The target is a thioredoxin domain-containing protein from Pseudomonadota.

Target sequence: MKTILLLALSATLLIAGCDRGGRDPVFDDSIKGQTAPDFSLPQLGKDTPLKLSDYKGKLVLLNFWASWCPPCRVEVPDFVAMQSKYGGEKFTIIGVSIEGKDEMMPFVTANKMNYPLTYGQDAGNKLAATYGDPDGALPYSVLISPEQKVLDIYTGIISKEKFEKILAKHL

Starting nanobody, numbered sequentially along the chain: QVQLVESGGALVQPGGSLRLSCAASGFISGIESMRWYRQAPGKEREWVAGMDAEDGSTSYEDSVKGRFTISRDDARNTVYLQMNSLKPEDTAVYYCNVYKMRLYWGQGTQVTVSS

Predicted structure:
């Protein structure tokens, strides 16, 4: 009986080791229904900057991400497929990496990312904060209307099935 | 509250070495990634090195490859940047960054490479 109690204590210690440290991220959704803040950031593969105002007339999913973010890696293949299926005159994804160009490029290449990409360590983090993510929690997505109003905010992974429902509602 | 504290920044001559440390003031379990950044006067902050916590893979900005090494000590909850063959263009404030559901930043440590 005494030996069984020692094994139970060891199992309890293993369970306790799963507790999270730090605090949960805080999000500010006050921009919902407001005009989407404009920006002008470097665009991958283009000599001209990416400006949100150039996307008037399209539904935009603005996605804040990083190549070192495990849940971001999980959703990118689905985003590539959704951009192939729905991207065009009426819809696009825009990826805002909170990385510099060199940091993100191996992942971009390996995953054949096929939507407009912009980037910047400081600029990307500042823009995420402006869009309601001051803690830099990733992935973080903002749905922007063709009239450039913020329609909705998504924290965490957007599954292919959820993405299809979003587009069915707004396209 | 968790805070990151960088240390080890100094004035060194070209060709010298430094080891930067980044220690968490509180407990963080399940860290997903660790990064070093630097900001030179009048420039944007740039990525230097990163490490994936799950598989330990590392990556480096081209100008520091072969000279800088990111590592960690899990027992001390500390991230390191070993900096060898230092050049004047490495002069910057160096920042540690850790991700666990959100970003944690340090306040930075100054590295100055000059004769």
């Amino acid at each position: 009986m005494k030996t069984i109690l020692l094994l139970a204590l060891s199992a309890t210690l293993l369970i306790a080791g799963c507790d999270r440290g730090g605090r949960d991220p805080v999000f500010d959704d006050s921009i919902k229904g407001q005009t989407a803040p404009d920006f002008s950031l470097p665009q991958l593969g283009k000599d001209t900057p990416l400006k949100l105002s150039d996307y008037k007339g399209k539904l935009v999913l603005l996605n804040f991400w990083a190549s070192w973010c495990p849940p971001c890696r999980v959703e990118v293949p689905d985003f590539v497929a959704m951009q192939s299926k729905y991207g065009g005159e009426k819809f696009t994804i825009i990826g805002v990496s909170i990385e510099g160009k060199d940091e993100m490029m191996p992942f971009v290449t390996a995953n054949k990312m096929n939507y407009p990409l912009t980037y910047g360590q400081d600029a990307g983090n500042k823009l995420a904060a402006t869009y309601g993510d001051p803690d830099g929690a990733l992935p973080y997505s903002v749905l922007i209307s063709p009239e450039q109003k913020v329609l909705d905010i998504y924290t965490g992974i957007i599954s292919k099935e959820k993405f299809e429902k979003i587009l069915a509602k707004h396209l | 509250q968790v805070q990151l504290v960088e240390s080890g920044g100094a004035l060194v001559q070209p060709g010298g070495s430094l080891r930067l440390s980044c220690a968490a003031s509180g407990f963080i379990s399940g860290i997903e990634s660790m990064r070093w950044y630097r900001q030179a006067p009048g420039k944007e902050r740039e990525w230097v090195a990163g490490m994936d916590a799950e598989d330990g893979s590392t990556s480096y900005e081209d100008s520091v490859k072969g000279r800088f090494t990111i590592s960690r000590d899990d027992a001390r909850n500390t991230v390191y940047l070993q900096m060898n063959s230092l050049k004047p263009e490495d002069t910057a404030v160096y920042y540690c960054n850790v991700y666990k559901m959100r970003l944690y930043w340090g306040q930075g440590t100054q590295v100055t490479v000059s004769s």

Every structure here is computed, and every reported effect rests on a model's rating of the interface rather than on measurement.

Q: The starting binder has no reliable pose, and so no defined contacts. What does S33V/Y99F, in CDR1 and CDR3, do?

A: Predicted affinity rises sharply, and this becomes the parent sequence. V33 rests on target W68 and P70, while F99 meets target W68, C69, P70, P71 and L138. Two less polar side chains probably suit this hydrophobic patch, though their contributions are not separated here.

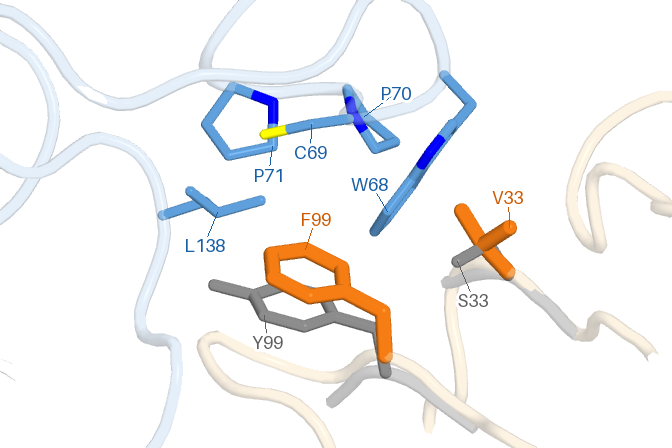
S33V/Y99F at target W68, C69, P70, P71 and L138, with old side chains in gray (laid onto the new pose), new ones in orange and target residues in blue. Throughout, dashed lines are the polar contacts of just the one model drawn; the text follows the consensus of the predictions, so the two can differ.

Q: Binder I28, in CDR1, has no lasting contact with the target. What follows from I28T?

A: The calculation is essentially indifferent, so the parent stays. T28 hydrogen-bonds to the backbone of target G21, which apparently adds little.

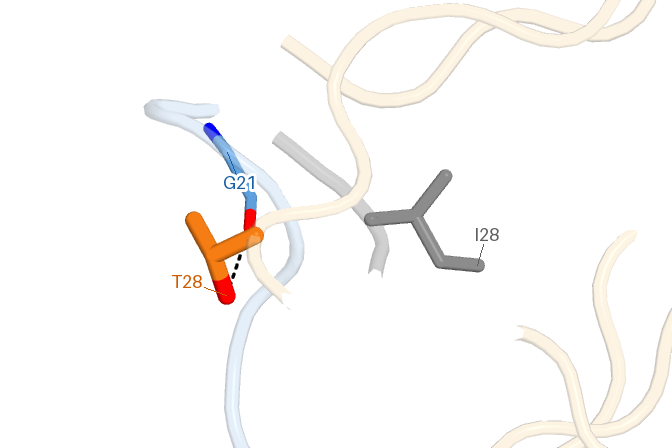
I28T beside target G21, with the old binder laid onto the new pose.

Q: Binder A53, in CDR2, also lacks a steady contact. How does A53L fare?

A: It is strongly disfavored by the calculation and is dropped. The binder no longer settles into a dependable pose. Leucine may crowd its own loop, but the contacts offer no explanation.

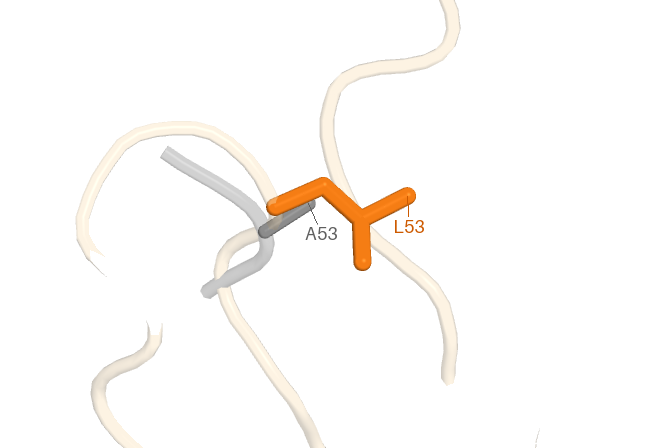
A53L, with no target residue near enough to draw.

Q: In CDR3, R102 lies against target P25, D135 and A137 and forms a salt bridge with D135. Its neighbor L103 touches target W68 and G136 and hydrogen-bonds to D135, backbone to backbone. What about R102A/L103R?

A: The pair is expected to hurt badly and is discarded. No reliable pose remains. Alanine cannot make the salt bridge, and arginine may fit poorly beside target W68; either could be responsible.

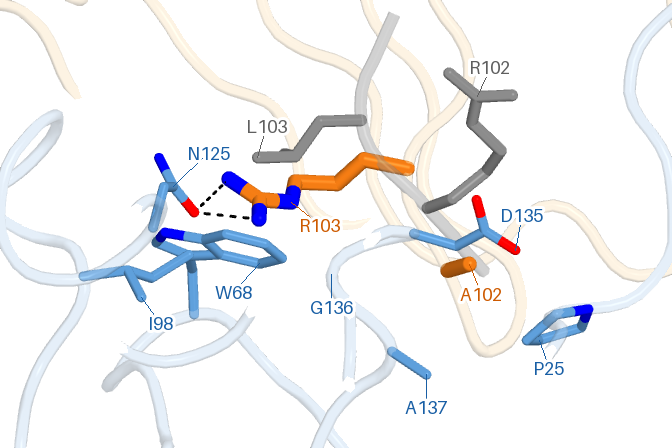
R102A/L103R near target P25, W68, D135, G136 and A137.

Q: Binder F99 covers target W68, C69, P70, P71 and L138. What happens with F99L?

A: Predicted affinity falls steeply, and F99 stays. The model cannot place the variant with confidence. Leucine is hydrophobic too, so the patch probably needs the breadth of an aromatic ring.

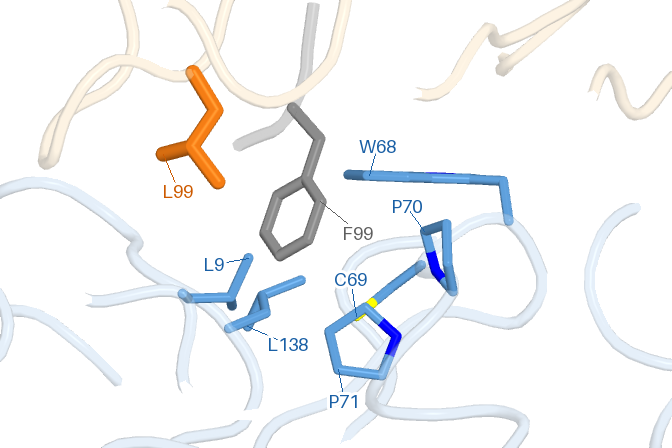
F99L at target W68, C69, P70, P71 and L138.

Q: Binder R102 pairs with target D135, and binder L103 leans on target W68. How does R102F/L103H compare?

A: It is far inferior by the score and is set aside. The pose again becomes uncertain. Rings cannot replace the arginine's charge and may fit poorly, but neither substitution can be blamed individually.

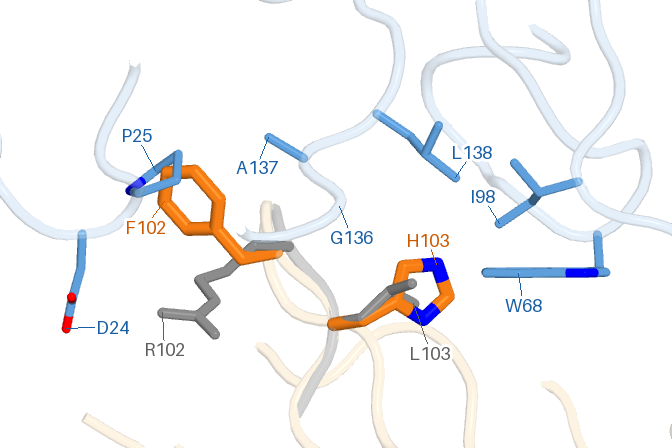
R102F/L103H laid onto the parent's pose, near target P25, W68, G136 and A137.

Q: Binder F99 sits on the hydrophobic patch, while Y104, also in CDR3, has no steady contact. What does F99L/Y104R give?

A: The calculation heavily disfavors it, leaving the parent unchanged. No dependable pose emerges. F99L alone had the same effect, so we learn only that R104 does not rescue it.

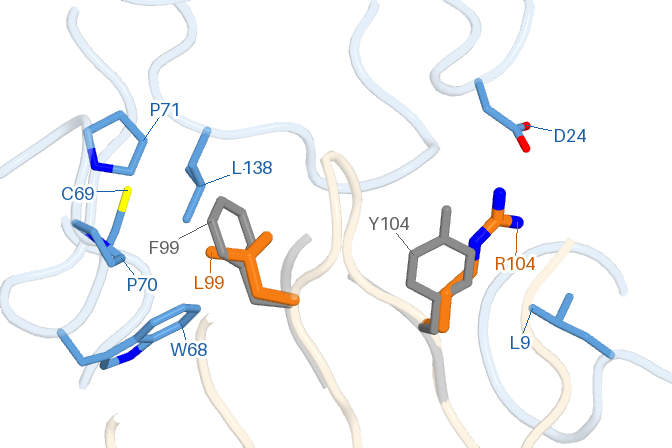
F99L/Y104R laid onto the parent's pose, near target D24, W68, P70 and L138.

Q: Binder E54, in CDR2, makes no consistent contact. What comes of reversing its charge with E54R?

A: This is expected to help, and it joins the parent sequence. R54 touches target P70, although it lies near the like charge of target R73. Binder R45 gains a salt bridge with target D122, and binder Y104 a hydrogen bond to the backbone of target R23. The benefit may therefore come from a small shift of the whole binder.

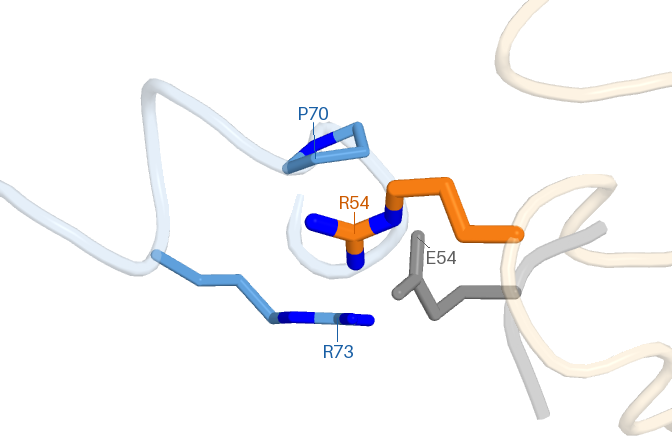
E54R beside target P70 and R73.

Q: Binder R35, in CDR1, lies on target W68 and forms a salt bridge with target E103. What is the effect of R35K?

A: Predicted affinity falls a long way, so R35 remains. The variant has no trustworthy pose. Lysine keeps the charge, which suggests that arginine's reach and flat guanidinium group also matter.

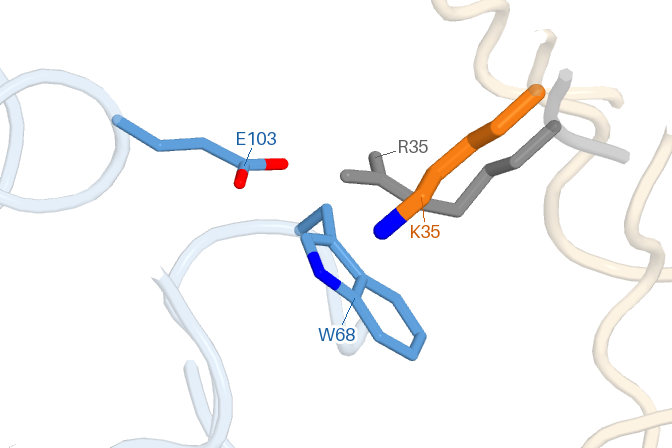
R35K near target W68 and E103.

Q: Binder R54 touches target P70, and M101, in CDR3, shares a backbone hydrogen bond with target L138. Where does R54S/M101R land?

A: It is about level by the score and is not adopted. R101 keeps the backbone bond and adds packing and a salt bridge with target D24. S54 makes no steady contact, and binder R45 loses target D122. Gains and losses may cancel.

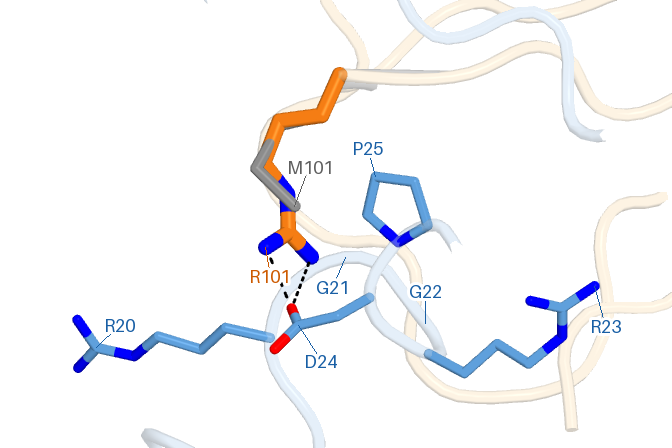
M101R beside target residues R20 through P25.

Q: Binder D52, in CDR2, has no steady contact, whereas binder L103 meets target W68, D135 and G136. How does D52S/L103V do?

A: It is expected to hurt greatly, and the parent stands. S52 finds no partner, and V103 retains only W68. Binder V2, R45 and R54 also lose contacts. Short, branched valine may unsettle the backbone pairing with target D135, though D52S could contribute.

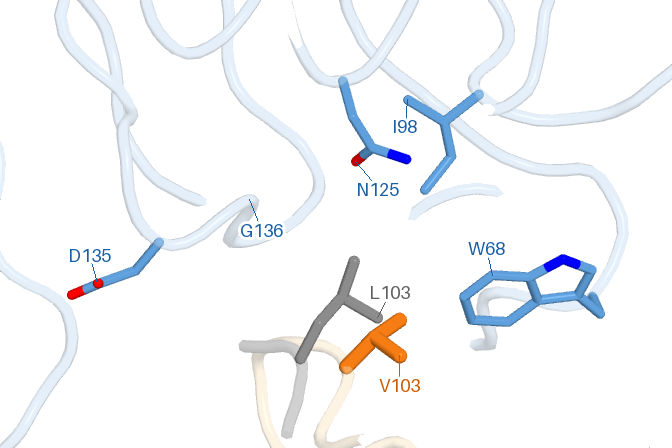
L103V near target W68, D135 and G136.

Q: Binder Y104 now rests on target G22 and hydrogen-bonds to the backbone of target R23. What does Y104E change?

A: The variant is much inferior by the score and is not kept. E104 holds no contact. Binder Y37 and M101 gain contacts, but V2 loses target G22, R102 loses target P25, and L103 loses its backbone bond to target D135. The tyrosine probably helps seat CDR3, and an acid may be unwelcome near the target's aspartates.

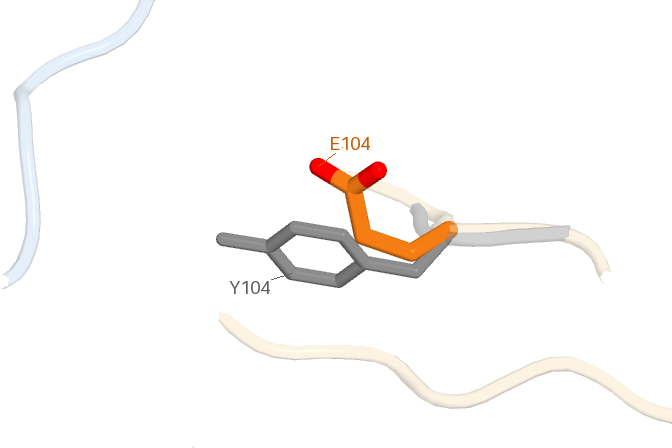
Y104E, with the old binder laid onto the new pose and no target residue near enough to draw.

Q: Binder L103 packs against target W68 and G136 and pairs with the D135 backbone. What results from L103Q?

A: The calculation favors it, making it the new parent sequence. Q103 keeps the W68 contact and the D135 bond, and adds hydrogen bonds to target N125 and the G136 backbone. Glutamine seems long enough to pack while its amide satisfies polar partners. The gain comes despite binder R45 losing its salt bridge with target D122.

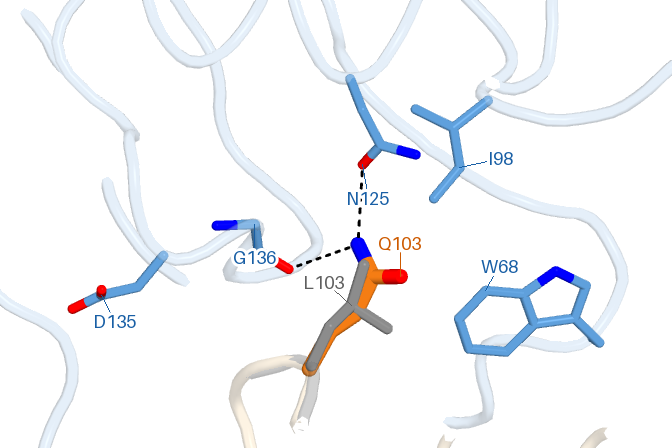
L103Q among target W68, N125, D135 and G136.

Q: Binder R102 touches target P25, D135 and A137, forming a salt bridge with D135 but lying near the positive target R23. What about R102I?

A: Predicted affinity falls, and R102 is retained. I102 keeps the packing and also touches target R23, while binder R45 gains a backbone hydrogen bond with target Q121. The lost salt bridge apparently outweighs these gains and any relief from repulsion.

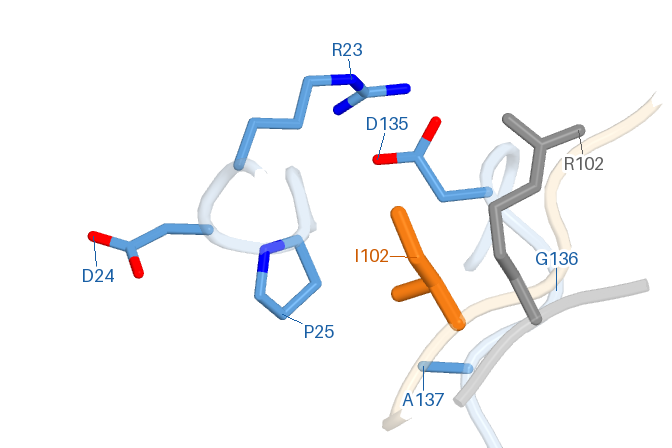
R102I among target R23, P25, D135 and A137.

Q: Binder R35 spans target W68 and E103. How does R35L fare?

A: It is strongly disfavored by the calculation and goes no further. L35 still touches W68, but the salt bridge is gone and binder F99 slips off target P71. Packing alone seems insufficient here.

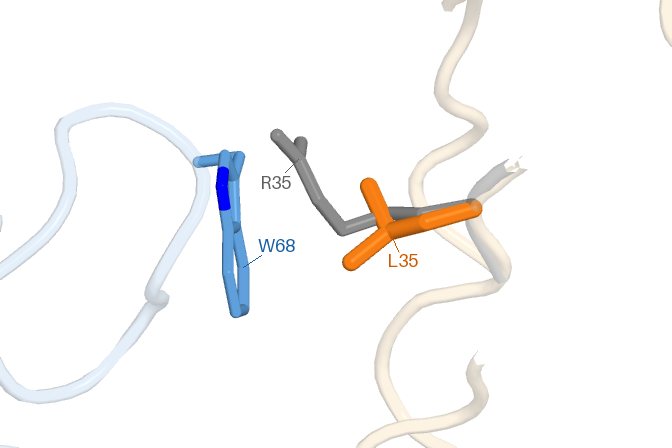
R35L beside target W68, with the old binder laid onto the new pose.

Q: Binder V33 lies against target W68 and P70. What does V33T do?

A: It is expected to hurt, so valine stays. T33 keeps W68 but loses P70, even as binder D52 gains a salt bridge with target R73. The two side chains are similar in shape, so the hydroxyl probably suits this nonpolar spot less than a methyl does.

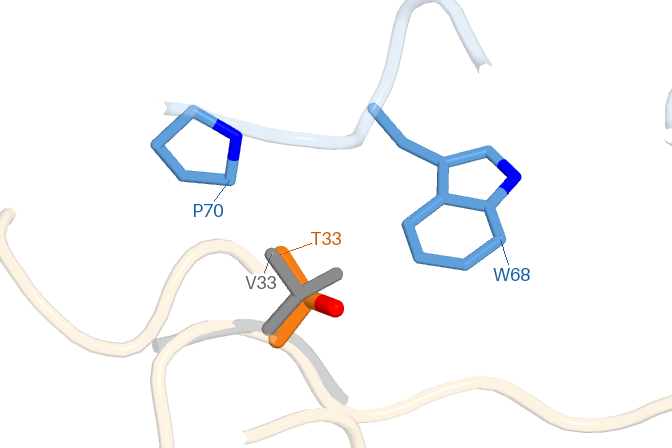
V33T beside target W68 and P70.

Q: Binder R35 has both an aromatic partner, target W68, and an acidic one, target E103. What happens with R35F?

A: Predicted affinity drops sharply, and the parent is unchanged. No reliable pose is found. As with lysine and leucine, the likely reason is that the replacement cannot serve both partners as arginine does.

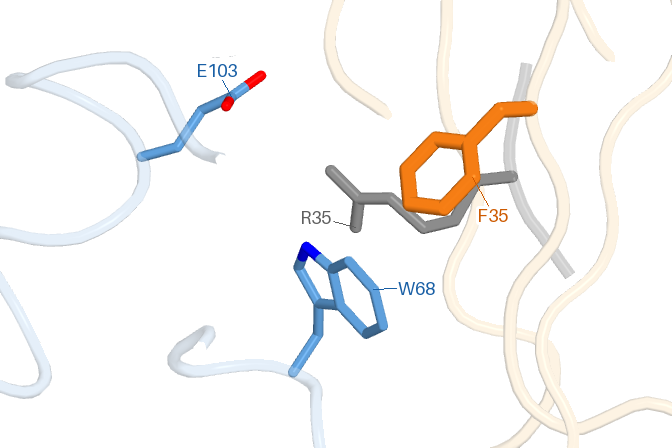
R35F near target W68 and E103.

Q: Binder V33 contacts target W68 and P70, and binder M101 pairs with the backbone of target L138. How does V33S/M101G compare?

A: It is far inferior by the score and is left behind. S33 trades its packing for a hydrogen bond to the W68 backbone, while G101 keeps the L138 bond. Binder R35 loses its salt bridge, F99 loses target P71, and Y104 loses its bond to target R23. Poorer packing at 33 would agree with V33T, but glycine may also loosen CDR3.

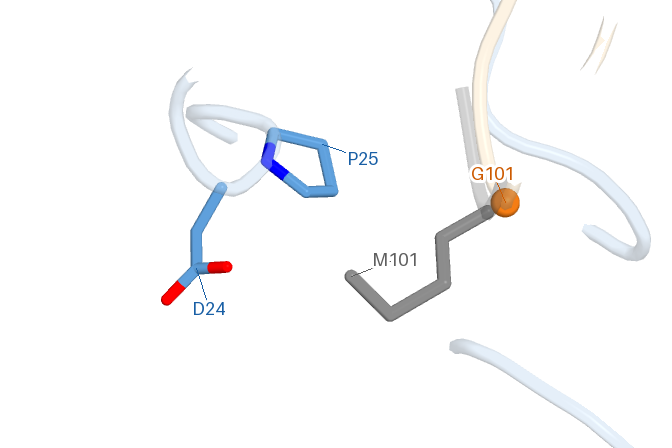
M101G near target D24 and P25.

The best design overall carries S33V/E54R/Y99F/L103Q and is far superior to the start by the score, with a confidently predicted interface.

Final sequence: QVQLVESGGALVQPGGSLRLSCAASGFISGIEVMRWYRQAPGKEREWVAGMDARDGSTSYEDSVKGRFTISRDDARNTVYLQMNSLKPEDTAVYYCNVFKMRQYWGQGTQVTVSS

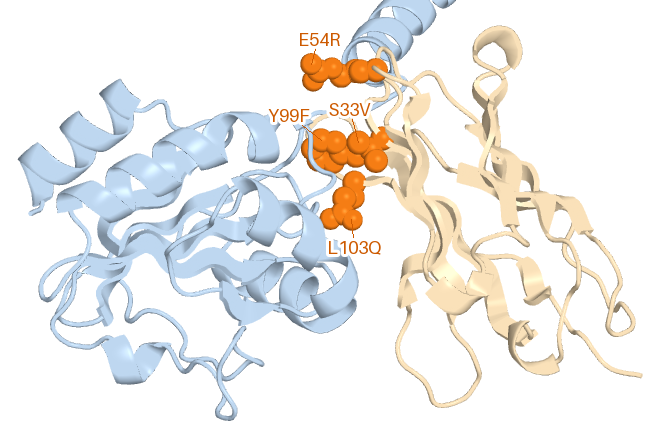
The final complex, with the target in pale blue, the binder in pale orange and side chains that differ from the start as orange spheres.

The predictions favor a binder built around target W68 and the neighboring C69, P70 and P71. That patch takes phenylalanine at binder position 99 and a small hydrophobic valine at 33. Arginine at binder 35 spans target W68 and E103, and arginine at 102 pairs with target D135. Along CDR3, binder 101 and 103 make backbone bonds to target L138 and D135, glutamine at 103 adds polar contacts, and tyrosine at 104 holds target G22 and R23. Arginine is preferred to glutamate at binder 54, although it has no steady contact in the final model.

The calculations argue against leucine at binder 53 or 99, a polar residue at 33, an acid at 104, and giving up the arginine at 35 or 102. They also suggest that an added hydrogen bond or salt bridge is worth little if the contacts around target W68 and D135 suffer for it.